The target is a DUF4476 domain-containing protein from Rotaria, possibly just one domain of it.

Target sequence: MNSSMFDYLVRTVKKNNCPIYQMETIQVAIGAAGQVSGSQVAQLLKSVSTDDDKLELAKMAYGYAVDPASYATIVGETFSSSYTKAVLNAYIQRHW

Starting minibinder sequence: MESVDEKLKEIKEAIKKDLKAAVEVLLEYDGKILDDLIKELKEAFKDPNNREFAFKLMIFIVKLKRYKKELKKSSPDEVAKKAISFYRDVFEND

Predicted structure:
């Protein structure tokens, strides 16, 4: 994602703590940009409170990742649970 | 079927009048039309001149679409006030 668009998205998501708006805003913005890096996803997930929501976004965003080889490692560090990391890895193996 | 350029022109013309006019134009669109507008704004990202405006407009439409579901039980005046607030949050908040 372009850095200007990314910075704006991060500020927008931080201003609104409603999980539903955070999830929709991130998903639409990634889809519109057409590409995102694992580090950008990881930074966006810091605003998301639960591992379940983080995982849902991580799965969706993987289809737009410019760095698929390192994606799971980078994004996985935002999860509170190693179980959620393992679920993301399994998802990526099944969809690669 | 109205093109993305025609929809953007309508929104830009309404903005020249005032913020309330711009919100009223977008409120008249149903959720399916708003989804189609979001998809067409993806094409506007190909032009660097429209990229920032298209991105902000798209984020505003996401918020508007979400709140239209909640606002079906609200008065038209409450709907307009909320939608103006979202427009300002997206376009005027630095």
């Amino acid at each position: 994602m372009n850095s200007s668009m990314f910075d704006y998205l991060v500020r927008t998501v931080k201003k609104n703590n409603c999980p539903i708006y955070q999830m929709e805003t991130i998903q639409v913005a990634i889809g519109a940009a057409g590409q995102v890096s694992g580090s950008q996803v990881a930074q966006l997930l810091k605003s998301v409170s639960t591992d379940d929501d983080k995982l849902e976004l991580a799965k969706m965003a993987y289809g737009y990742a410019v760095d698929p080889a390192s994606y799971a490692t980078i994004v996985g560090e935002t999860f509170s649970s190693s179980y959620t990391k393992a679920v993301l890895n399994a998802y990526i193996q099944r969809h690669w | 079927m109205e093109s993305v350029d025609e929809k953007l022109k309508e929104i830009k013309e309404a903005i020249k009048k005032d913020l309330k006019a711009a919100v009223e134009v977008l409120l008249e669109y149903d959720g399916k039309i708003l989804d189609d507008l979001i998809k067409e704004l993806k094409e506007a990202f190909k032009d660097p001149n429209n990229r920032e405006f298209a991105f902000k407009l798209m984020i505003f439409i996401v918020k508007l679409k979400r709140y239209k579901k909640e606002l079906k039980k609200s008065s038209p005046d409450e709907v307009a006030k909320k939608a103006i607030s979202f427009y300002r949050d997206v376009f005027e908040n630095d």

All structures and binding outcomes here are computer predictions, not laboratory measurements.

## Step 1: Lys42

What happens when p.Lys42Val shortens a side chain in the binder's third helix? The design ranks about level with the start, which remains the baseline. Lysine rests against target Ala32, while valine touches both Ala32 and Met5. The binder also shifts, and its Phe55 and Lys56 leave target Met5 and Tyr8, respectively, so gains and losses may cancel.

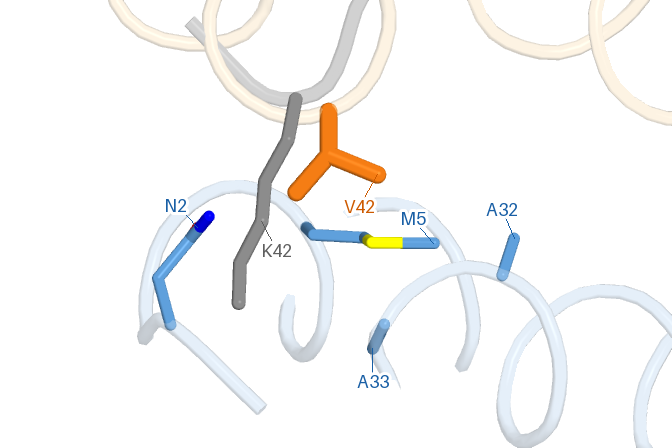
p.Lys42Val near target Met5 and Ala32, with the old binder overlaid on the new pose (old side chain gray, new one orange, target residues blue). In every panel, a dashed line is a polar contact in that particular model; some don't hold up in repeat predictions, and the text doesn't count them.

## Step 2: Phe55 and Met58

Can the binder's fourth helix trade bulk between positions through p.Phe55Ala and p.Met58Trp? Computed binding goes down, and the pair is dropped. Phe55 covers target Met5, Tyr8 and Ala29, and Met58 lies against target Val28 and Ala32, but the variant has no reliable placement. A cavity at 55, crowding at 58 or both could be responsible.

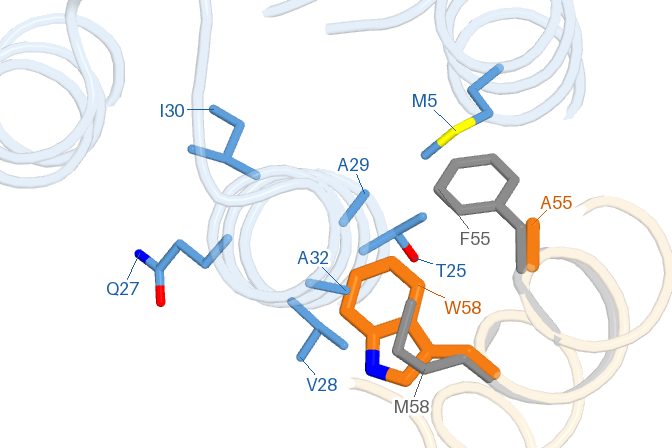
p.Phe55Ala and p.Met58Trp overlaid on the earlier pose, near target Met5, Val28, Ala29 and Ala32.

## Step 3: Phe45 and Ile59

How do the conservative replacements p.Phe45Tyr and p.Ile59Leu fare together? The variant ranks higher and becomes the baseline. In the third helix, Tyr45 keeps target Ala32 and exchanges Met5 for Ala33. In the fourth, Leu59 adds target Thr12 to isoleucine's partners, Tyr8 and Thr25. Binder Phe55 also reaches target Leu9. The nonpolar surfaces may fit more closely, though this step cannot divide the credit.

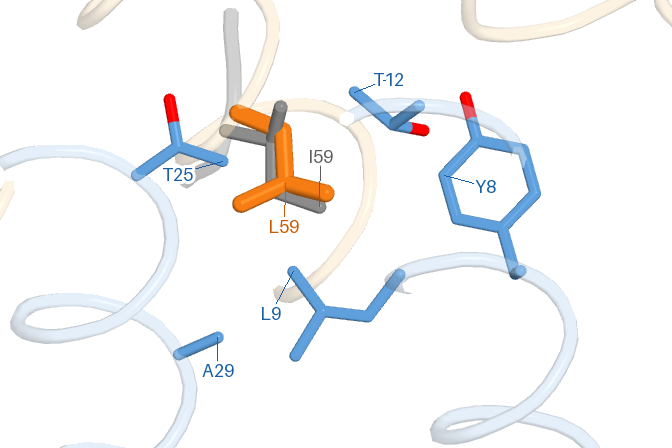
p.Ile59Leu among target Tyr8, Leu9, Thr12 and Thr25.

## Step 4: Tyr45

What does the smaller, polar side chain of p.Tyr45Asn do? It brings a predicted loss, so tyrosine stays. Asparagine hydrogen-bonds to the backbone of target Ala32 but gives up the ring's packing against Ala32 and Ala33. Binder Phe55 and Leu59 also lose target Leu9 and Thr12, respectively. The hydrogen bond apparently cannot repay the lost packing.

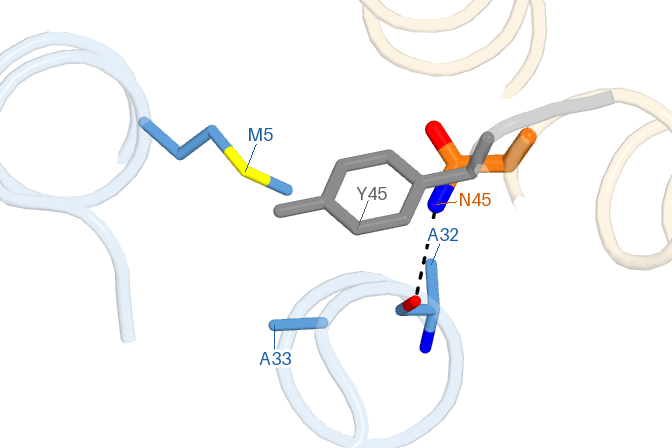
p.Tyr45Asn beside target Met5, Ala32 and Ala33.

## Step 5: Leu59

Can an amide of similar size stand in for leucine, as in p.Leu59Gln? The design is far inferior by the score and is set aside. Leucine sits among target Tyr8, Thr12 and Thr25, whereas with glutamine no dependable complex emerges. Burying an amide without good hydrogen-bond partners is probably costly here.

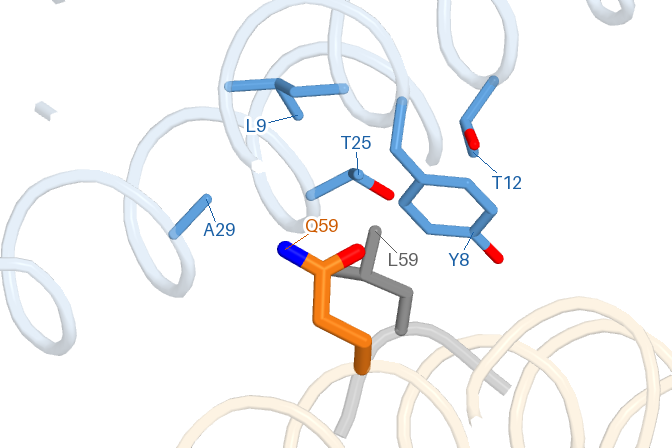
p.Leu59Gln with target Tyr8, Leu9, Thr12 and Thr25.

## Step 6: Lys42

What follows from p.Lys42Leu, which puts a branched hydrocarbon beside target Ala32? Computed binding drops sharply, and the baseline keeps lysine. Lysine's contact with that alanine gives way to an uncertain arrangement of the whole binder. Since valine was tolerated in the starting design, losing the charge is an unlikely explanation by itself, and the contacts supply no other.

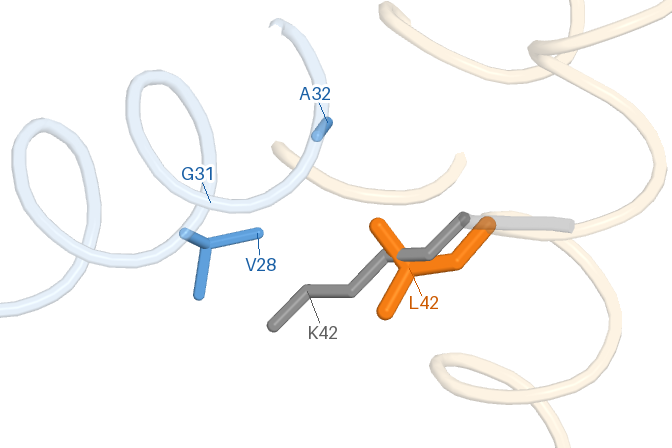
p.Lys42Leu near target Val28, Gly31 and Ala32.

## Step 7: Lys63

How does the fourth helix respond to p.Lys63Phe? The result is a predicted gain, and the replacement is carried forward. Both side chains touch target Tyr21, but a phenyl ring plausibly offers it a broader surface than a flexible lysine. Hydrogen bonds rearrange too: binder Glu52 and Lys56 each gain one to target Tyr8, while binder Val90 loses its backbone bond to Tyr8 and binder Tyr67 its bond to target Asn16.

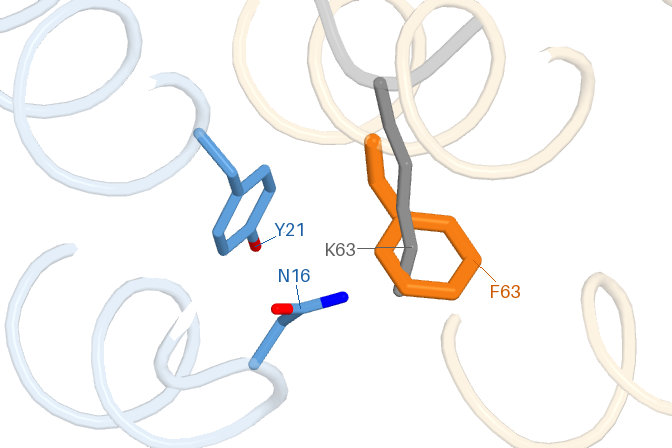
p.Lys63Phe beside target Asn16 and Tyr21.

## Step 8: Met58

Is there room for the ring introduced by p.Met58Tyr? The variant ranks far lower, so methionine stays. Met58 fits against target Val28 and Ala32, while the tyrosine variant cannot be placed with confidence. A rigid ring may be too bulky where methionine can bend, which would also fit the earlier pair containing tryptophan.

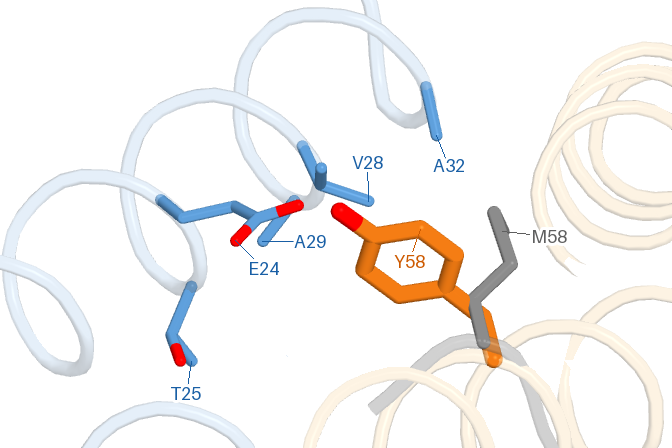
p.Met58Tyr overlaid on the earlier pose, near target Val28, Ala29 and Ala32.

## Step 9: Phe55

Does a more polar ring, through p.Phe55His, do the same job? The predicted loss is large, and the baseline stands. Phenylalanine spans target Met5, Tyr8, Leu9 and Ala29. With histidine the binder sits differently, and the new ring touches target Tyr8, Thr12 and Thr25, hydrogen-bonding to Tyr8 and Thr25. Those bonds seem a poor exchange for covering a hydrophobic patch.

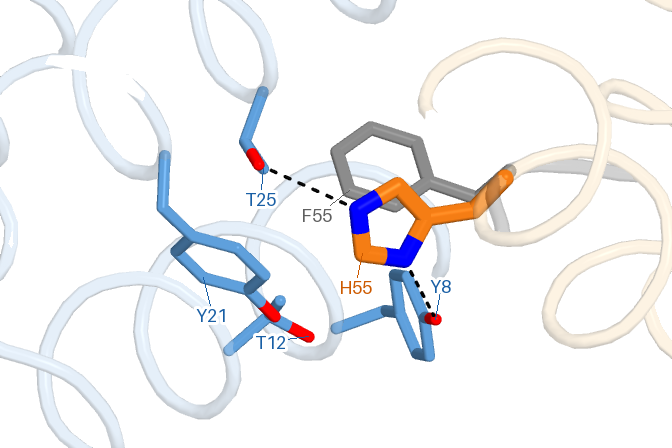
p.Phe55His near target Tyr8, Thr12 and Thr25, with the old binder overlaid on the new pose.

## Step 10: Phe55

What about a small, branched side chain there, with p.Phe55Thr? It is inferior by the score, and phenylalanine is retained. Threonine still touches target Met5 and Tyr8 but falls short of Leu9 and Ala29, and binder Leu59 loses target Thr12. Together with histidine, this suggests that the site needs both size and nonpolar character.

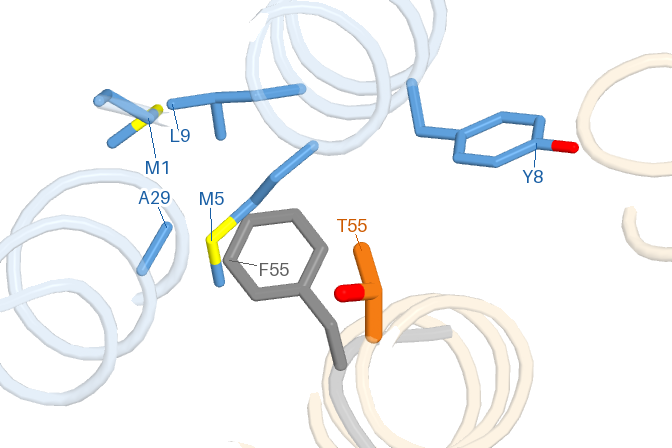
p.Phe55Thr with target Met5, Tyr8, Leu9 and Ala29.

## Step 11: Arg66

What does p.Arg66His do farther along the fourth helix? Computed binding goes up, making this the new baseline. Arginine touches only target Tyr21, whereas histidine lies against both Ile20 and Tyr21 and hydrogen-bonds to target Glu24. A compact ring with polar nitrogens seems suited to this mixed surface, even though binder Asp94 loses its salt bridge to target Arg11.

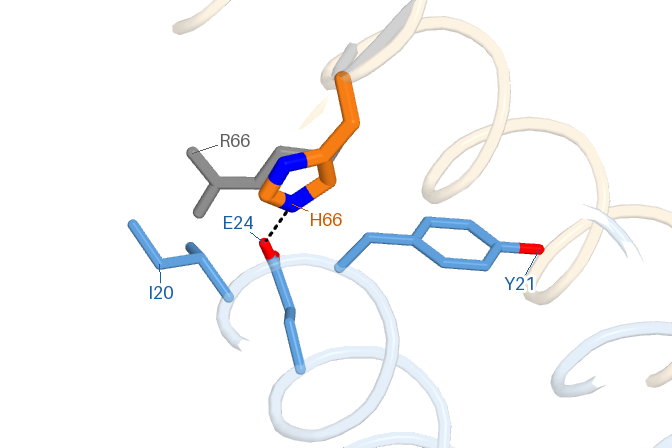
p.Arg66His beside target Ile20, Tyr21 and Glu24.

## Step 12: Val62 and Ser74

What comes of combining p.Val62Leu in the fourth helix with p.Ser74Pro in a loop? The ranking hardly moves, and neither is adopted. Leucine keeps valine's contacts with target Glu24, Thr25 and Val28 but loses Tyr21. Neither residue at 74 steadily touches the target. Binder Phe63 gains target Lys15 as binder Met58 loses target Val28, so packing seems merely redistributed.

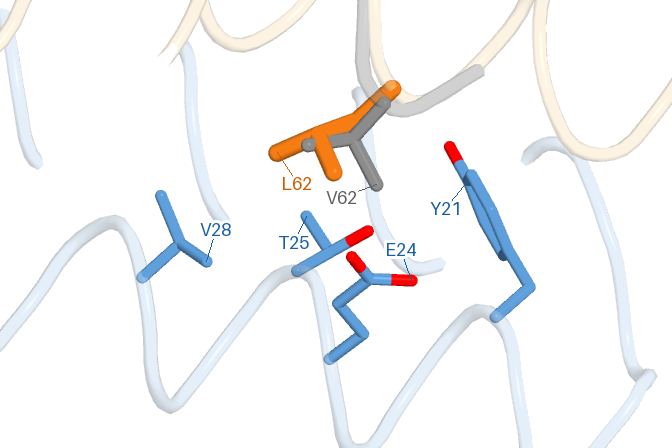
p.Val62Leu among target Tyr21, Glu24, Thr25 and Val28.

## Step 13: Ala83

Does removing a methyl group from the binder's fifth helix, with p.Ala83Gly, matter? Computed binding is essentially unchanged, and alanine stays. Neither residue makes lasting contact with the target, though binder Val90 loses target Thr12. Glycine generally destabilizes helices, but no clear cost appears here.

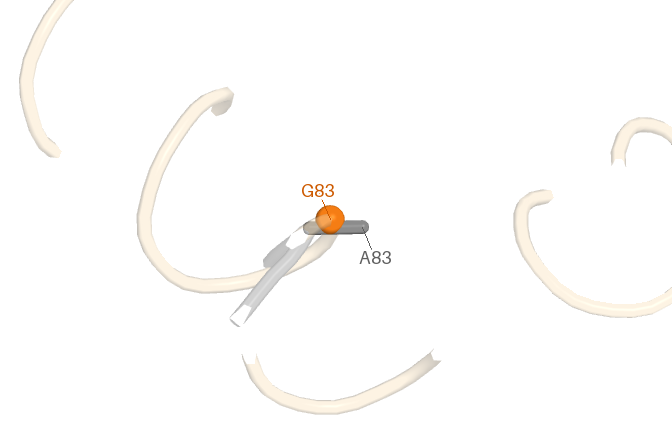
p.Ala83Gly, with no target residue close enough to draw.

## Step 14: Phe63

What if p.Phe63Lys restores the original residue? The design ranks lower, so phenylalanine remains. Lysine still touches target Tyr21, but binder Glu70 loses its hydrogen bond to target Asn16. The reversal supports the inference that a ring suits Tyr21 better, even though both side chains reach it.

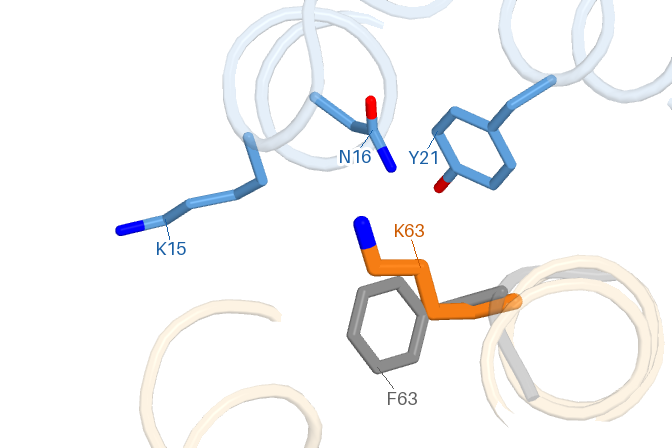
p.Phe63Lys near target Lys15, Asn16 and Tyr21.

## Step 15: Ser85

Does the negative charge from p.Ser85Glu affect the complex? There is no appreciable predicted gain or loss, and the baseline is kept. Neither serine nor glutamate at this fifth-helix position engages the target consistently, so the charge probably has no partner there.

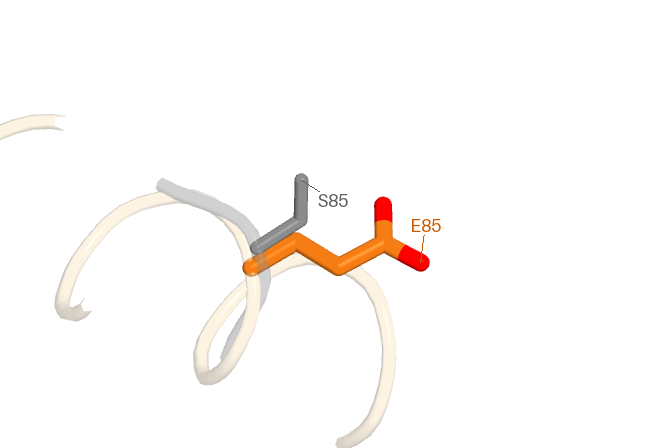
p.Ser85Glu, with no target residue near enough to show.

## Step 16: Tyr45

What does removing a hydroxyl, through p.Tyr45Phe, change? Computed binding falls, and tyrosine is kept. Phenylalanine preserves the contacts with target Ala32 and Ala33 and adds Met5, while binder Glu52 loses Met5. This isolates a preference for tyrosine in the current baseline, but the contacts do not explain it, as the hydroxyl shows no hydrogen bond to the target.

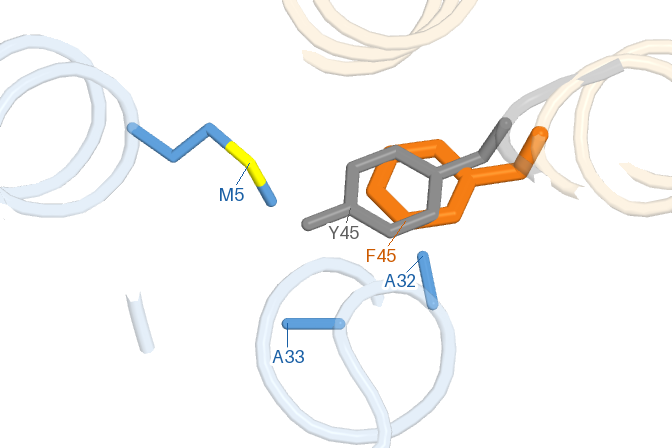
p.Tyr45Phe beside target Met5, Ala32 and Ala33.

## Step 17: Glu52 and Leu59

How do p.Glu52Phe and p.Leu59Tyr, two added rings on the fourth helix, fare? They bring a steep predicted loss and are discarded. Glu52 touches target Met5 and Tyr8 and hydrogen-bonds to the latter, while Leu59 nestles among target Tyr8, Leu9 and Thr12. The variant has no trustworthy placement. Crowding or the missing hydrogen bond could be responsible, and neither replacement can be singled out.

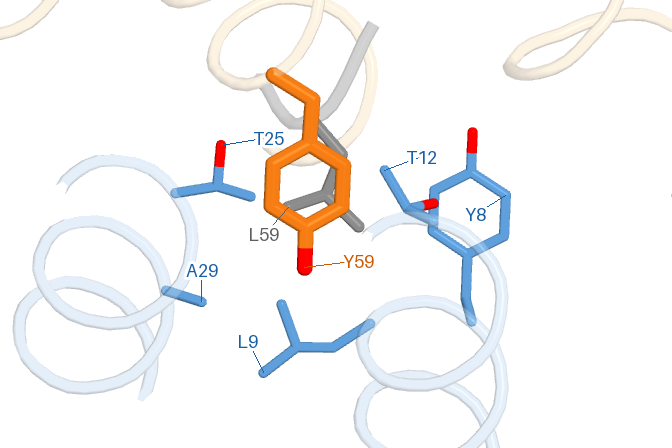
p.Leu59Tyr among target Tyr8, Leu9, Thr12 and Thr25.

## Step 18: Lys56

Can p.Lys56Phe, also in the fourth helix, pair a ring with target Tyr8? The variant ranks much lower, and lysine stays. Lysine both lies along Tyr8 and hydrogen-bonds to it, whereas phenylalanine makes no persistent target contact. Lysine's reach and polar tip probably matter here, and a nearby tyrosine does not guarantee ring stacking.

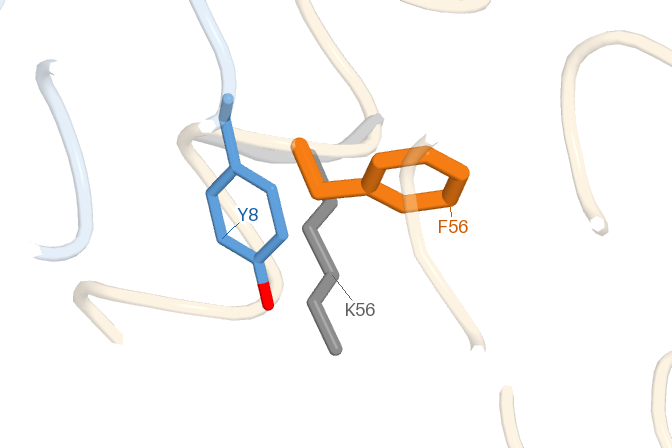
p.Lys56Phe near target Tyr8.

## The resulting design

The best design carries p.Phe45Tyr, p.Ile59Leu, p.Lys63Phe and p.Arg66His. It ranks far higher than the start, and its interface is predicted with confidence.

Final sequence: MESVDEKLKEIKEAIKKDLKAAVEVLLEYDGKILDDLIKELKEAYKDPNNREFAFKLMLFIVFLKHYKKELKKSSPDEVAKKAISFYRDVFEND

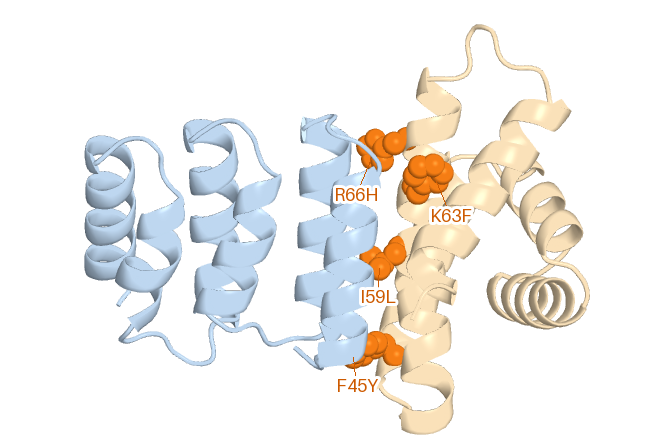
The whole final complex, with the target pale blue, the binder pale orange and side chains that differ from the start as orange spheres.

The predictions favor a closely fitted nonpolar center on the binder's fourth helix. Position 55 needs a large hydrophobic ring over target Met5, Tyr8 and Ala29. Flexible methionine suits position 58, against target Val28 and Ala32, and leucine suits 59, beside target Tyr8, Leu9 and Thr12. A modest aliphatic side chain serves at 62.

Around that center, the predictions favor tyrosine at 45 over target Ala32 and Ala33, phenylalanine at 63 against target Tyr21, and histidine at 66, where it can both pack and hydrogen-bond to target Glu24. Binder Glu52 and Lys56 supply polar partners for target Tyr8. Salt bridges from binder Lys65 to target Glu24 and binder Asp89 to target Lys15 also appear, though their value is untested.

The predictions disfavor polar replacements at 55 and 59, added bulk at 58, leucine at 42, asparagine at 45 and phenylalanine at 56. The replacements at 83 and 85, away from the target, make little difference. New hydrogen bonds appear helpful when they accompany packing, and unhelpful when packing is sacrificed to make them.